# Refining a minibinder against an acyl carrier protein

The binder covers a stretch of an alphaproteobacterial acyl carrier protein where helices meet an arginine-rich loop. Nonpolar side chains lie among acidic and polar ones on the helices, while the loop displays a phenylalanine amid its positive charges. The structures and binding effects described here are all computed rather than measured, and they may be mistaken.

Target sequence: MSASLTGPLAAEVIALIQHELTRTRFPHRVPVVTAEAELVRDLRCCVVDYQCLAMELDEAFCIEIPDALLDAHSAARWHTVADVIRTVAQLRAAEGAPPPLTSPLGEPA

Starting binder, 82 residues: GEEILEIKEVESLSPRELRDLIRKLRGLFDERNISKEDAFFILRLYSSREDELDEEEIKKAKKILEEYGIPIEEIILAIKEQ

The two are predicted to dock like this:
Amino acid sequence: MSASLTGPLAAEVIALIQHELTRTRFPHRVPVVTAEAELVRDLRCCVVDYQCLAMELDEAFCIEIPDALLDAHSAARWHTVADVIRTVAQLRAAEGAPPPLTSPLGEPA
Amino acid sequence: GEEILEIKEVESLSPRELRDLIRKLRGLFDERNISKEDAFFILRLYSSREDELDEEEIKKAKKILEEYGIPIEEIILAIKEQ
């Protein structure tokens, strides 16, 4: 729904997924991760990949990804990287407002 | 080799059961000083469909199992107990 697929959060999620695939596969088997990539068809994720990515995302963003998004038999299962980004964005927003780097006229010292 | 590939029951696990299995196997691998990266090759071997792995990945996982002396029976038991 939101256009967050091109923002800094999206870039962080994409980089995390790219990093995990890079360190867990042969170098010539590492796909390029984009928001449009399908987790199974394009990134060749199996059920362990789904669970490991979820565990890494939970830790990195201090969130708790619902099991239904990882379940091969659930209609809600993540299909694309964009789905992952939206999940992280939604869960981050539900946990509270992001820290204000942009407080009114506030500048870091 | 074929014994390793014939046990593909991981797909029937719920996400919660799979998470518990991964933590259990990571503990087993940590006791044997297996790196997180090498441990993931083993996990992929038991969690992937036959057509999702190529011969290089299978050979790598088998080499890791042999080099660290991991009893395949412990992995199979852990999977079946989930």

Each variant is built on the baseline, the best design so far, and compared with it. Substitutions always refer to the binder, and they are carried forward only when a variant becomes the new baseline.

## Helix 1 and its neighbors

The variant P15V, R26K, K36R is predicted to be deleterious. In the binder's first helix, Val15 meets the target's Asp67, Leu70 and Asp71 just as proline does, while Lys26 gives up a faint contact. In helix 2, Arg36 keeps a salt bridge to the target's Glu56 but, like lysine, holds a positive charge near the target's Arg23. The binder's Arg19 also leaves the target's Met55, though no single cause stands out.

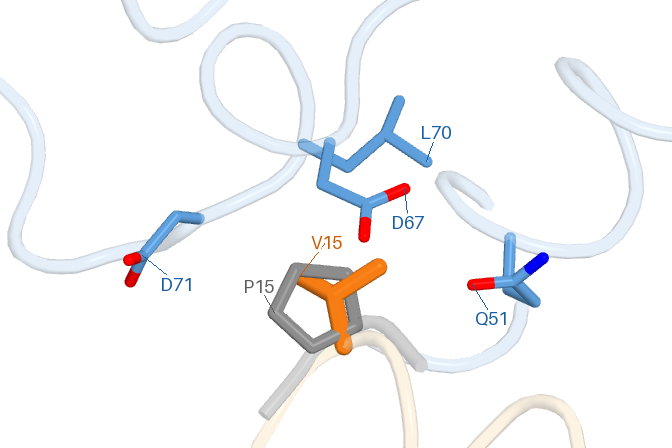
P15V beside the target's Gln51, Asp67, Leu70 and Asp71, with the old side chain gray, the new one orange and target residues blue. Each close-up shows one of several predicted models, with close polar atoms joined by dashes; the text counts only contacts that most of the models share.

With L43F, E52K and E56D, predicted binding is weaker. The binder's Phe43 rests on the target's Val48 as leucine does, and loop position 52 stays peripheral. In helix 3, the binder's Asp56 loses glutamate's contact with the target's Phe26. The charge is unchanged, so the shorter reach may matter.

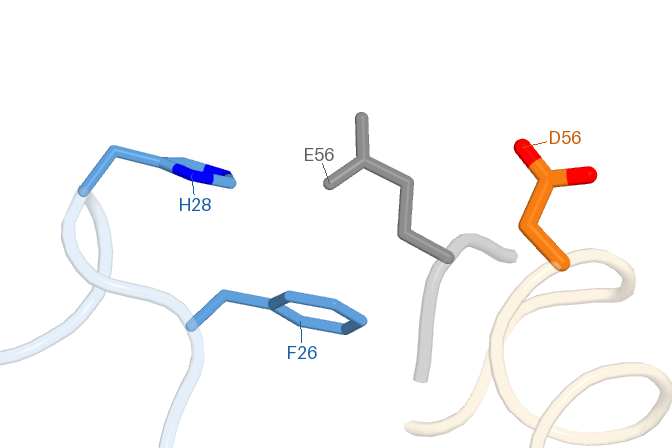
E56D with the target's Phe26 and His28.

Combining I22V, R26K and F41W is predicted to destabilize the complex. The variant has no reliable modelled placement, leaving its contacts unknown. In the baseline, the binder's Ile22 lies against the target's Gln51, Cys52 and Met55, and its Phe41 against Thr24, Arg25 and Phe26. Shrinking one while enlarging the other could spoil the fit.

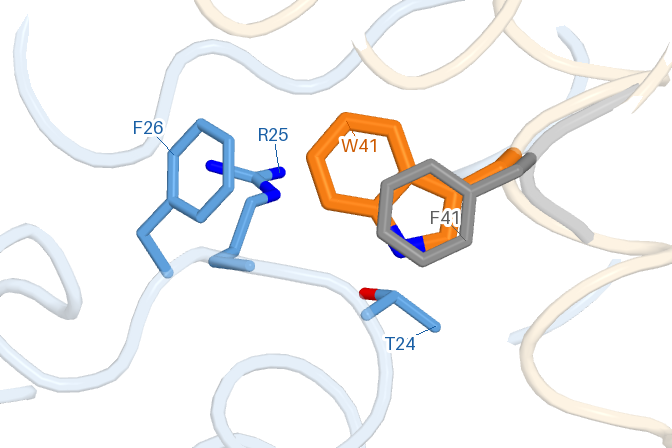
F41W with the target's Thr24, Arg25 and Phe26.

The pair R19E and R26D is predicted to be deleterious. The binder's Glu19 still lies along the target's Gln51 and Met55, but it cannot replace arginine's salt bridge to Asp67, a plausible cost of reversing the charge. The binder's Asp26 makes no lasting contact, and its Phe41 slips off the target's Thr24 and Arg25.

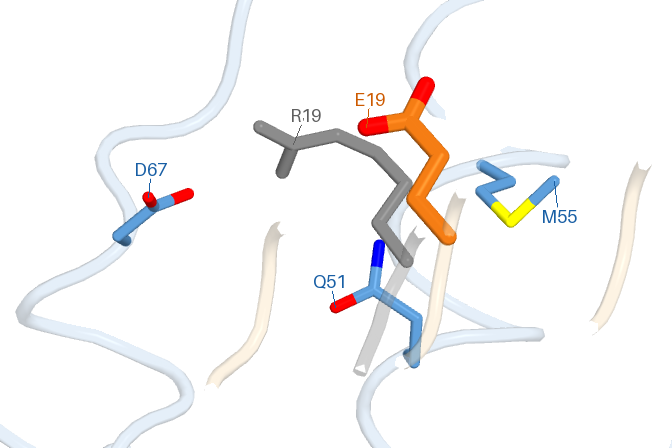
R19E with the target's Gln51, Met55 and Asp67.

Predicted binding is much weaker for P15K, R16P and I22M. No dependable pose emerges, so any explanation is tentative. The substitutions replace the binder's compact Pro15 and branched Ile22, both seated on the target, with long flexible chains. They also add a helix-constraining proline where Arg16 only brushes the target's Asp67.

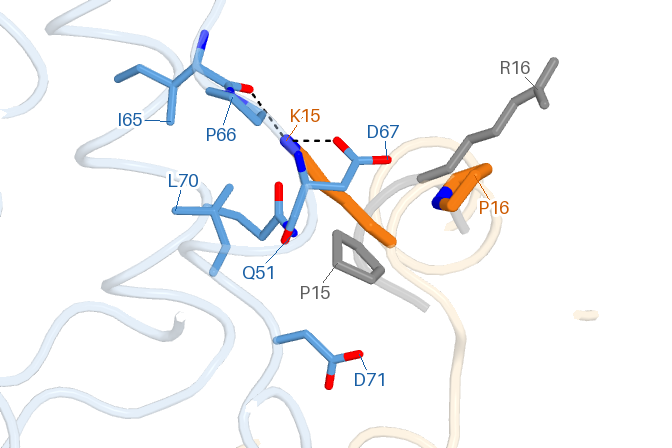
P15K and R16P near the target's Gln51, Asp67, Leu70 and Asp71.

## Helix 2 and the surrounding contacts

Together, F41M and L43I are predicted to destabilize the complex. The binder's Ile43 preserves the contact with the target's Val48. Its Met41, however, only grazes Thr24, whereas phenylalanine spans the target's Thr24, Arg25 and Phe26. Losing the hold on that loop is the likelier cause.

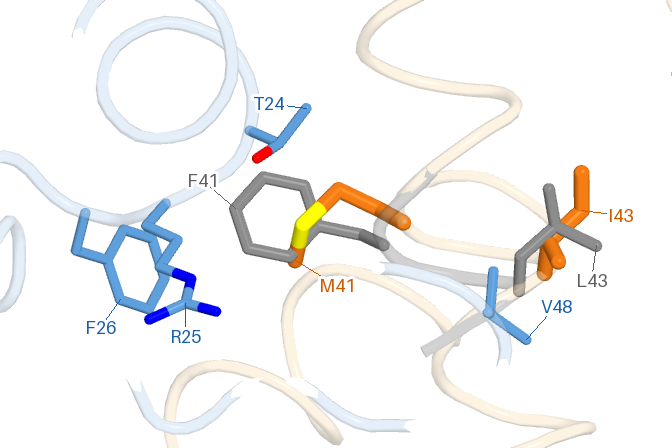
F41M and L43I with the target's Thr24, Arg25, Phe26 and Val48.

The variant R16S, F41L is predicted to be neutral, and the baseline stays. The binder's Ser16 is as marginal to the target's Asp67 as arginine is. Its Leu41 gives up the target's Thr24 and Arg25 but keeps Phe26, although the binder's Glu56 leaves that ring. Since methionine loses Phe26, this may be the contact that matters most at position 41.

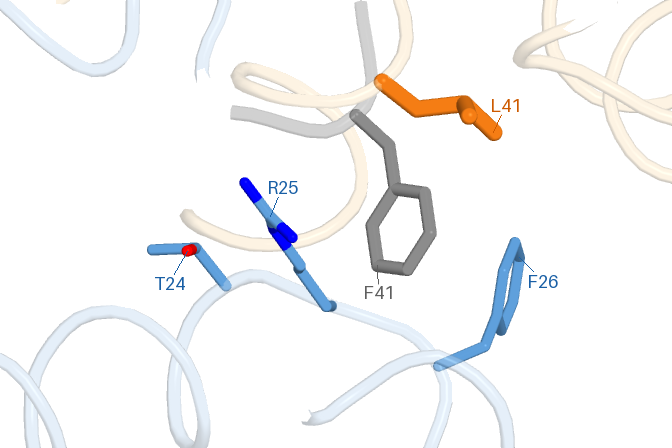
F41L with the target's Thr24, Arg25 and Phe26.

The substitutions I22L, R26V and L43E are predicted to be strongly deleterious. The binder cannot be placed with confidence. Its Glu43 would bring a charge to the spot where leucine covers the target's Val48, and burying a carboxylate is generally costly. The altered branching at binder position 22, or the valine at 26, could also contribute.

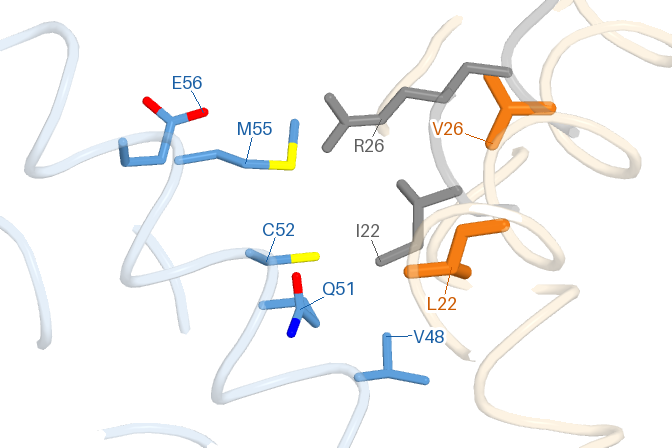
I22L and R26V with the target's Val48, Gln51, Cys52, Met55 and Glu56.

With E37R and S47G, predicted binding is stronger, and this variant becomes the baseline. The binder's Arg37 gives up glutamate's salt bridge to the target's Arg23 but still lies against that residue, and it adds a hydrogen bond to the backbone of Arg25. The binder's Gly47 only skims the target's Cys46, Val47 and Val48, where serine presses on Val48, and its Phe41 leaves Thr24. The backbone bond may help, as may the extra room at position 47, but their effects cannot be separated.

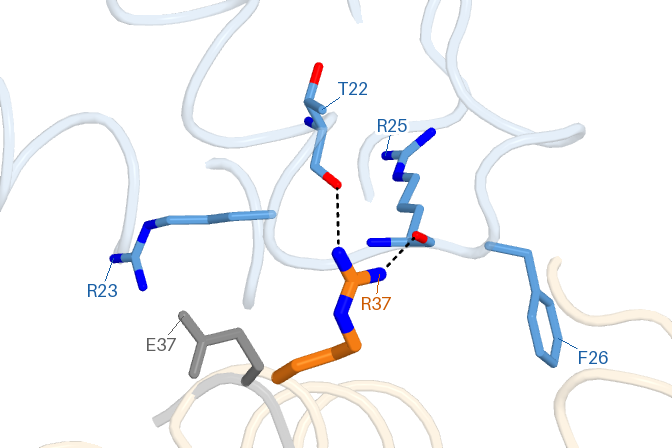
E37R with the target's Thr22, Arg23, Arg25 and Phe26.

Introducing R37I, F41W and L43Y is predicted to destabilize the complex severely. The binder's Trp41 covers more of the target loop, from Thr24 to Phe26, and its Tyr43 leans more fully on Val48. Its Ile37, though, cannot form arginine's hydrogen bond to the target's Arg25 backbone and hardly reaches Arg23. The added bulk apparently fails to compensate, and may itself be a strain.

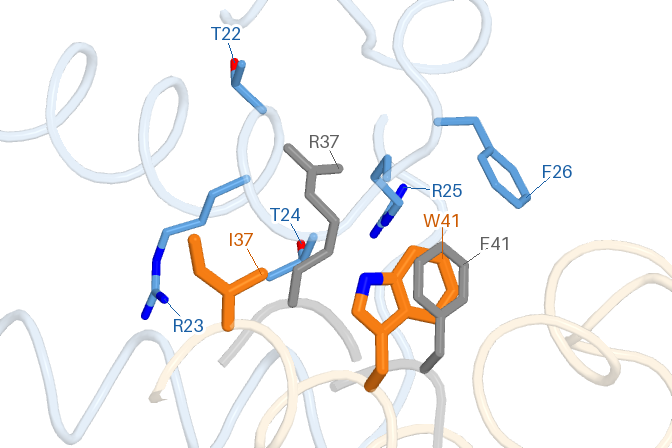
R37I and F41W along the target's Thr22 to Phe26.

Predicted binding falls sharply with E11M, S48M and K60L. The binder's Met11 trades a light touch on the target's His73 for one on Val47, its Met48 settles against Cys46, and its Leu60 meets Phe26 as lysine does. These contacts do not explain the decline.

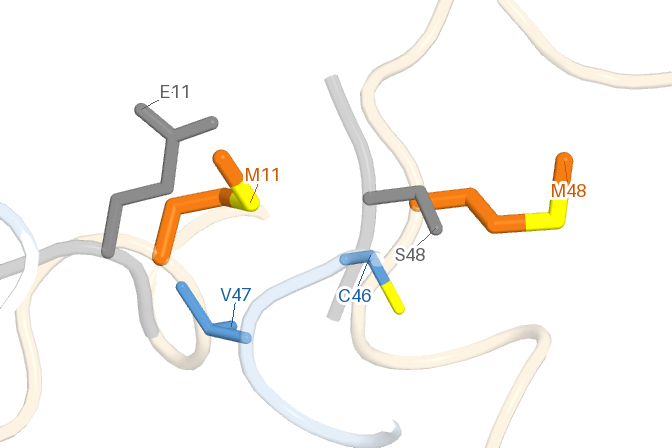
E11M and S48M with the target's Cys46 and Val47.

## Around the target's basic residues

The variant R26K, K36E, D54L is predicted to be strongly beneficial and becomes the baseline. Where the binder's Lys36 holds a like charge near the target's Arg23, Glu36 forms a salt bridge, plausibly turning repulsion into attraction. In the binder's loop, Leu54 exchanges aspartate's salt bridge to the target's Arg29 for packing against the target's Arg29 and Arg44, whose long side chains offer nonpolar surface.

The binder's own Arg44 gains hydrogen bonds to the target's Thr24, including its backbone. The binder's Lys26 remains marginal and also appears in less favorable variants, so positions 36 and 54 are the likelier contributors, though neither is tested alone.

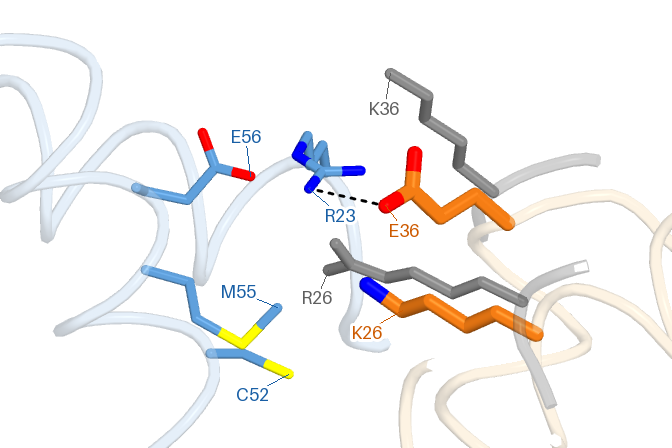
K36E and R26K with the target's Arg23, Cys52, Met55 and Glu56.

Although chemically conservative, E57D, K60R and E73D are predicted to weaken binding greatly. In the baseline, the binder's Glu57 lies on the target's Phe26 and forms a salt bridge with the target's Arg44. Aspartate loses both and pairs with Arg29 instead, while the binder's Glu52 and Leu54 also release the target's Arg44. The binder's Arg60 keeps Phe26 and position 73 is outside the interface, which points to side-chain length at 57.

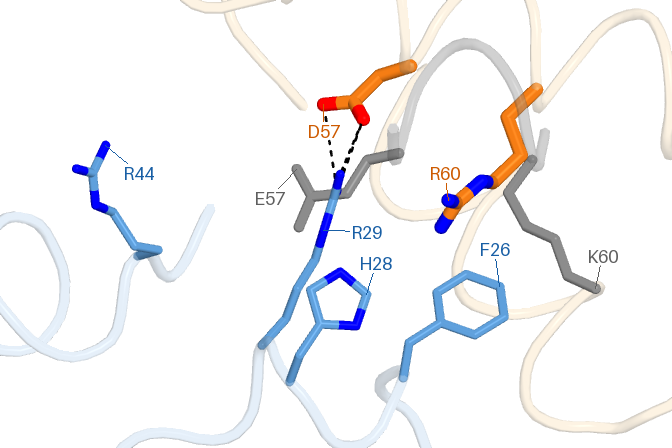
E57D and K60R with the target's Phe26, His28, Arg29 and Arg44.

The pair F41N and L65E is predicted to be highly deleterious. The binder's Asn41 still meets the target's Phe26, but a small polar amide is probably a poorer partner for that ring than phenylalanine or leucine. Elsewhere, the binder's Ile22 shifts from the target's Val48 to Met55. Binder position 65 makes no steady target contact, although a charge there could disturb the binder's own fold.

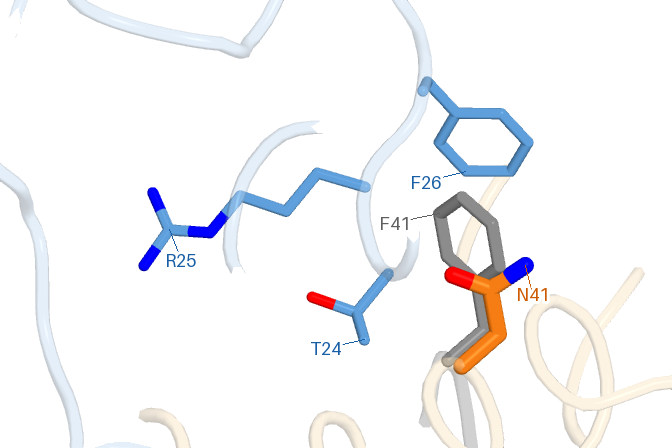
F41N with the target's Thr24, Arg25 and Phe26.

A large loss of predicted stability follows L54M, E56R and E57D. The binder's Glu56 lies against the target's Phe26, hydrogen-bonds to His28 and forms a salt bridge with Arg29. Arginine forfeits all of this and sets a like charge beside Arg29. The binder's Met54 and Asp57 also lose the target's Arg44, and the hydrogen bonds to the target's Thr24 disappear, so the damage is probably shared.

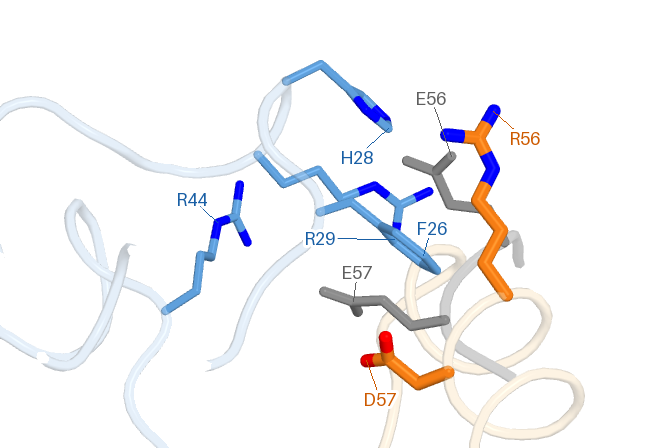
E56R and E57D with the target's Phe26, His28, Arg29 and Arg44.

Predicted binding is far weaker with E52D, E56R and K60E. The binder's Arg56 again sits near the target's positive Arg29. Its Asp52 loses the backbone hydrogen bond that Glu52 makes with the target's Arg44, and its Glu60 leaves Phe26. Backbone bonds to the target's Thr24 and Arg25 vanish too. The recurring decline with Arg56 suggests repulsion, without isolating it.

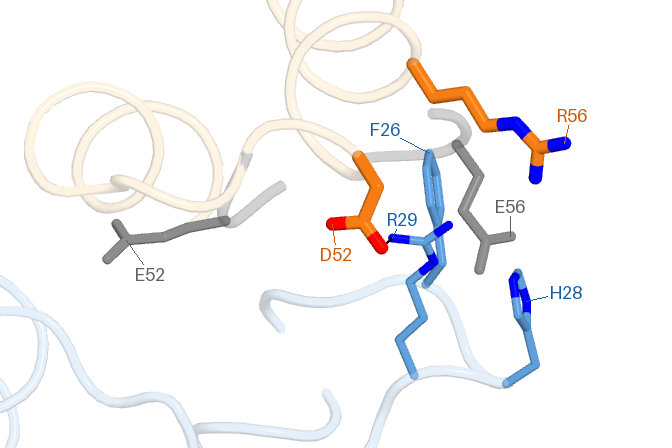
E56R and E52D with the target's Phe26, His28 and Arg29, the old binder laid onto the new pose.

## The nonpolar contacts of helices 1 and 2

The substitutions I7F and F41N are predicted to destabilize the complex greatly. Binder position 7 has no lasting target contact in either form. The binder's Asn41 remains against the target's Phe26, while its Leu54 loses the target's Arg44. A second large decline with asparagine, alongside a different noncontacting substitution, strengthens the inference that position 41 needs a nonpolar side chain.

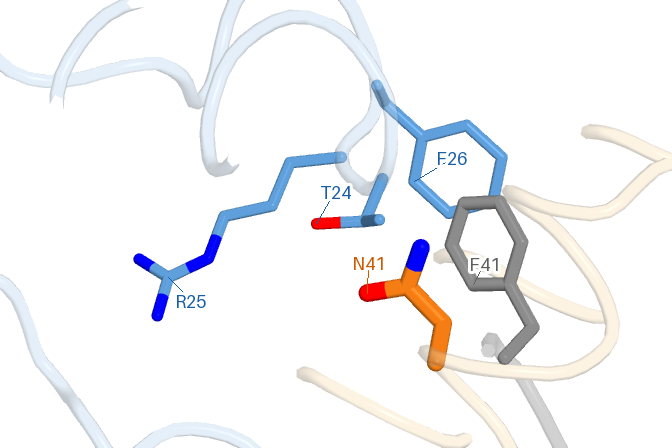
F41N beside the target's Thr24, Arg25 and Phe26.

The variant R19F, R23H, G47E is predicted to be severely deleterious. Its pose is too uncertain for contacts to be read. The binder's Phe19 could not keep arginine's salt bridge to the target's Asp67, and its His23 might not reach Met55. Its Glu47 would add bulk and charge close to the target's Val47 and Val48.

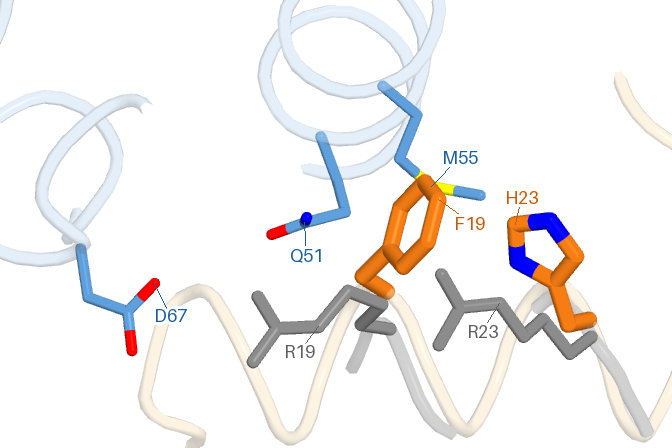
R19F and R23H with the target's Gln51, Met55 and Asp67, the variant laid onto the earlier design's pose.

## The interface as a whole

The best design carries E37R and S47G together with R26K, K36E and D54L. Its predicted binding is much stronger than that of the starting binder, and its interface is modelled with confidence.

Final sequence: GEEILEIKEVESLSPRELRDLIRKLKGLFDERNISERDAFFILRLYGSREDELLEEEIKKAKKILEEYGIPIEEIILAIKEQ

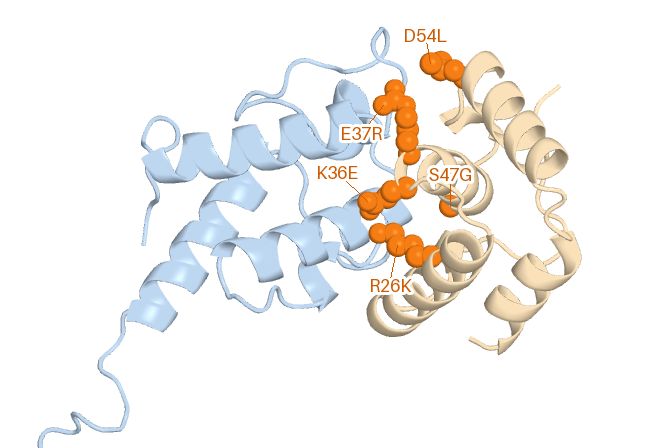
The final complex, with the target pale blue, the binder pale orange and side chains that differ from the start as orange spheres.

Because substitutions come in groups, the preferences at individual positions are inferences. On the target's helices, the predictions favor a nonpolar footing from the binder's Pro15, Leu18, Ile22, Phe40 and Leu43, with its Arg19 paired to the target's Asp67 and a small residue at binder position 47.

Along the target's basic loop, they favor Glu36 opposite the target's Arg23, and the binder's Arg37 and Arg44 hydrogen-bonding to the target's Arg25 backbone and Thr24, respectively. The target's Phe26 suits phenylalanine at binder position 41, with leucine apparently tolerated, and the long side chains of the binder's Glu56, Glu57 and Lys60. Those glutamates also reach the target's Arg29 and Arg44, which the binder's Leu54 lies against.

The predictions disfavor positive charge at binder positions 36 and 56, negative charge at 19, 43 and 47, asparagine at 41, and shortening the glutamates at 56 and 57. Overall, they favor side chains that match the target in both charge and reach over those that simply add bulk.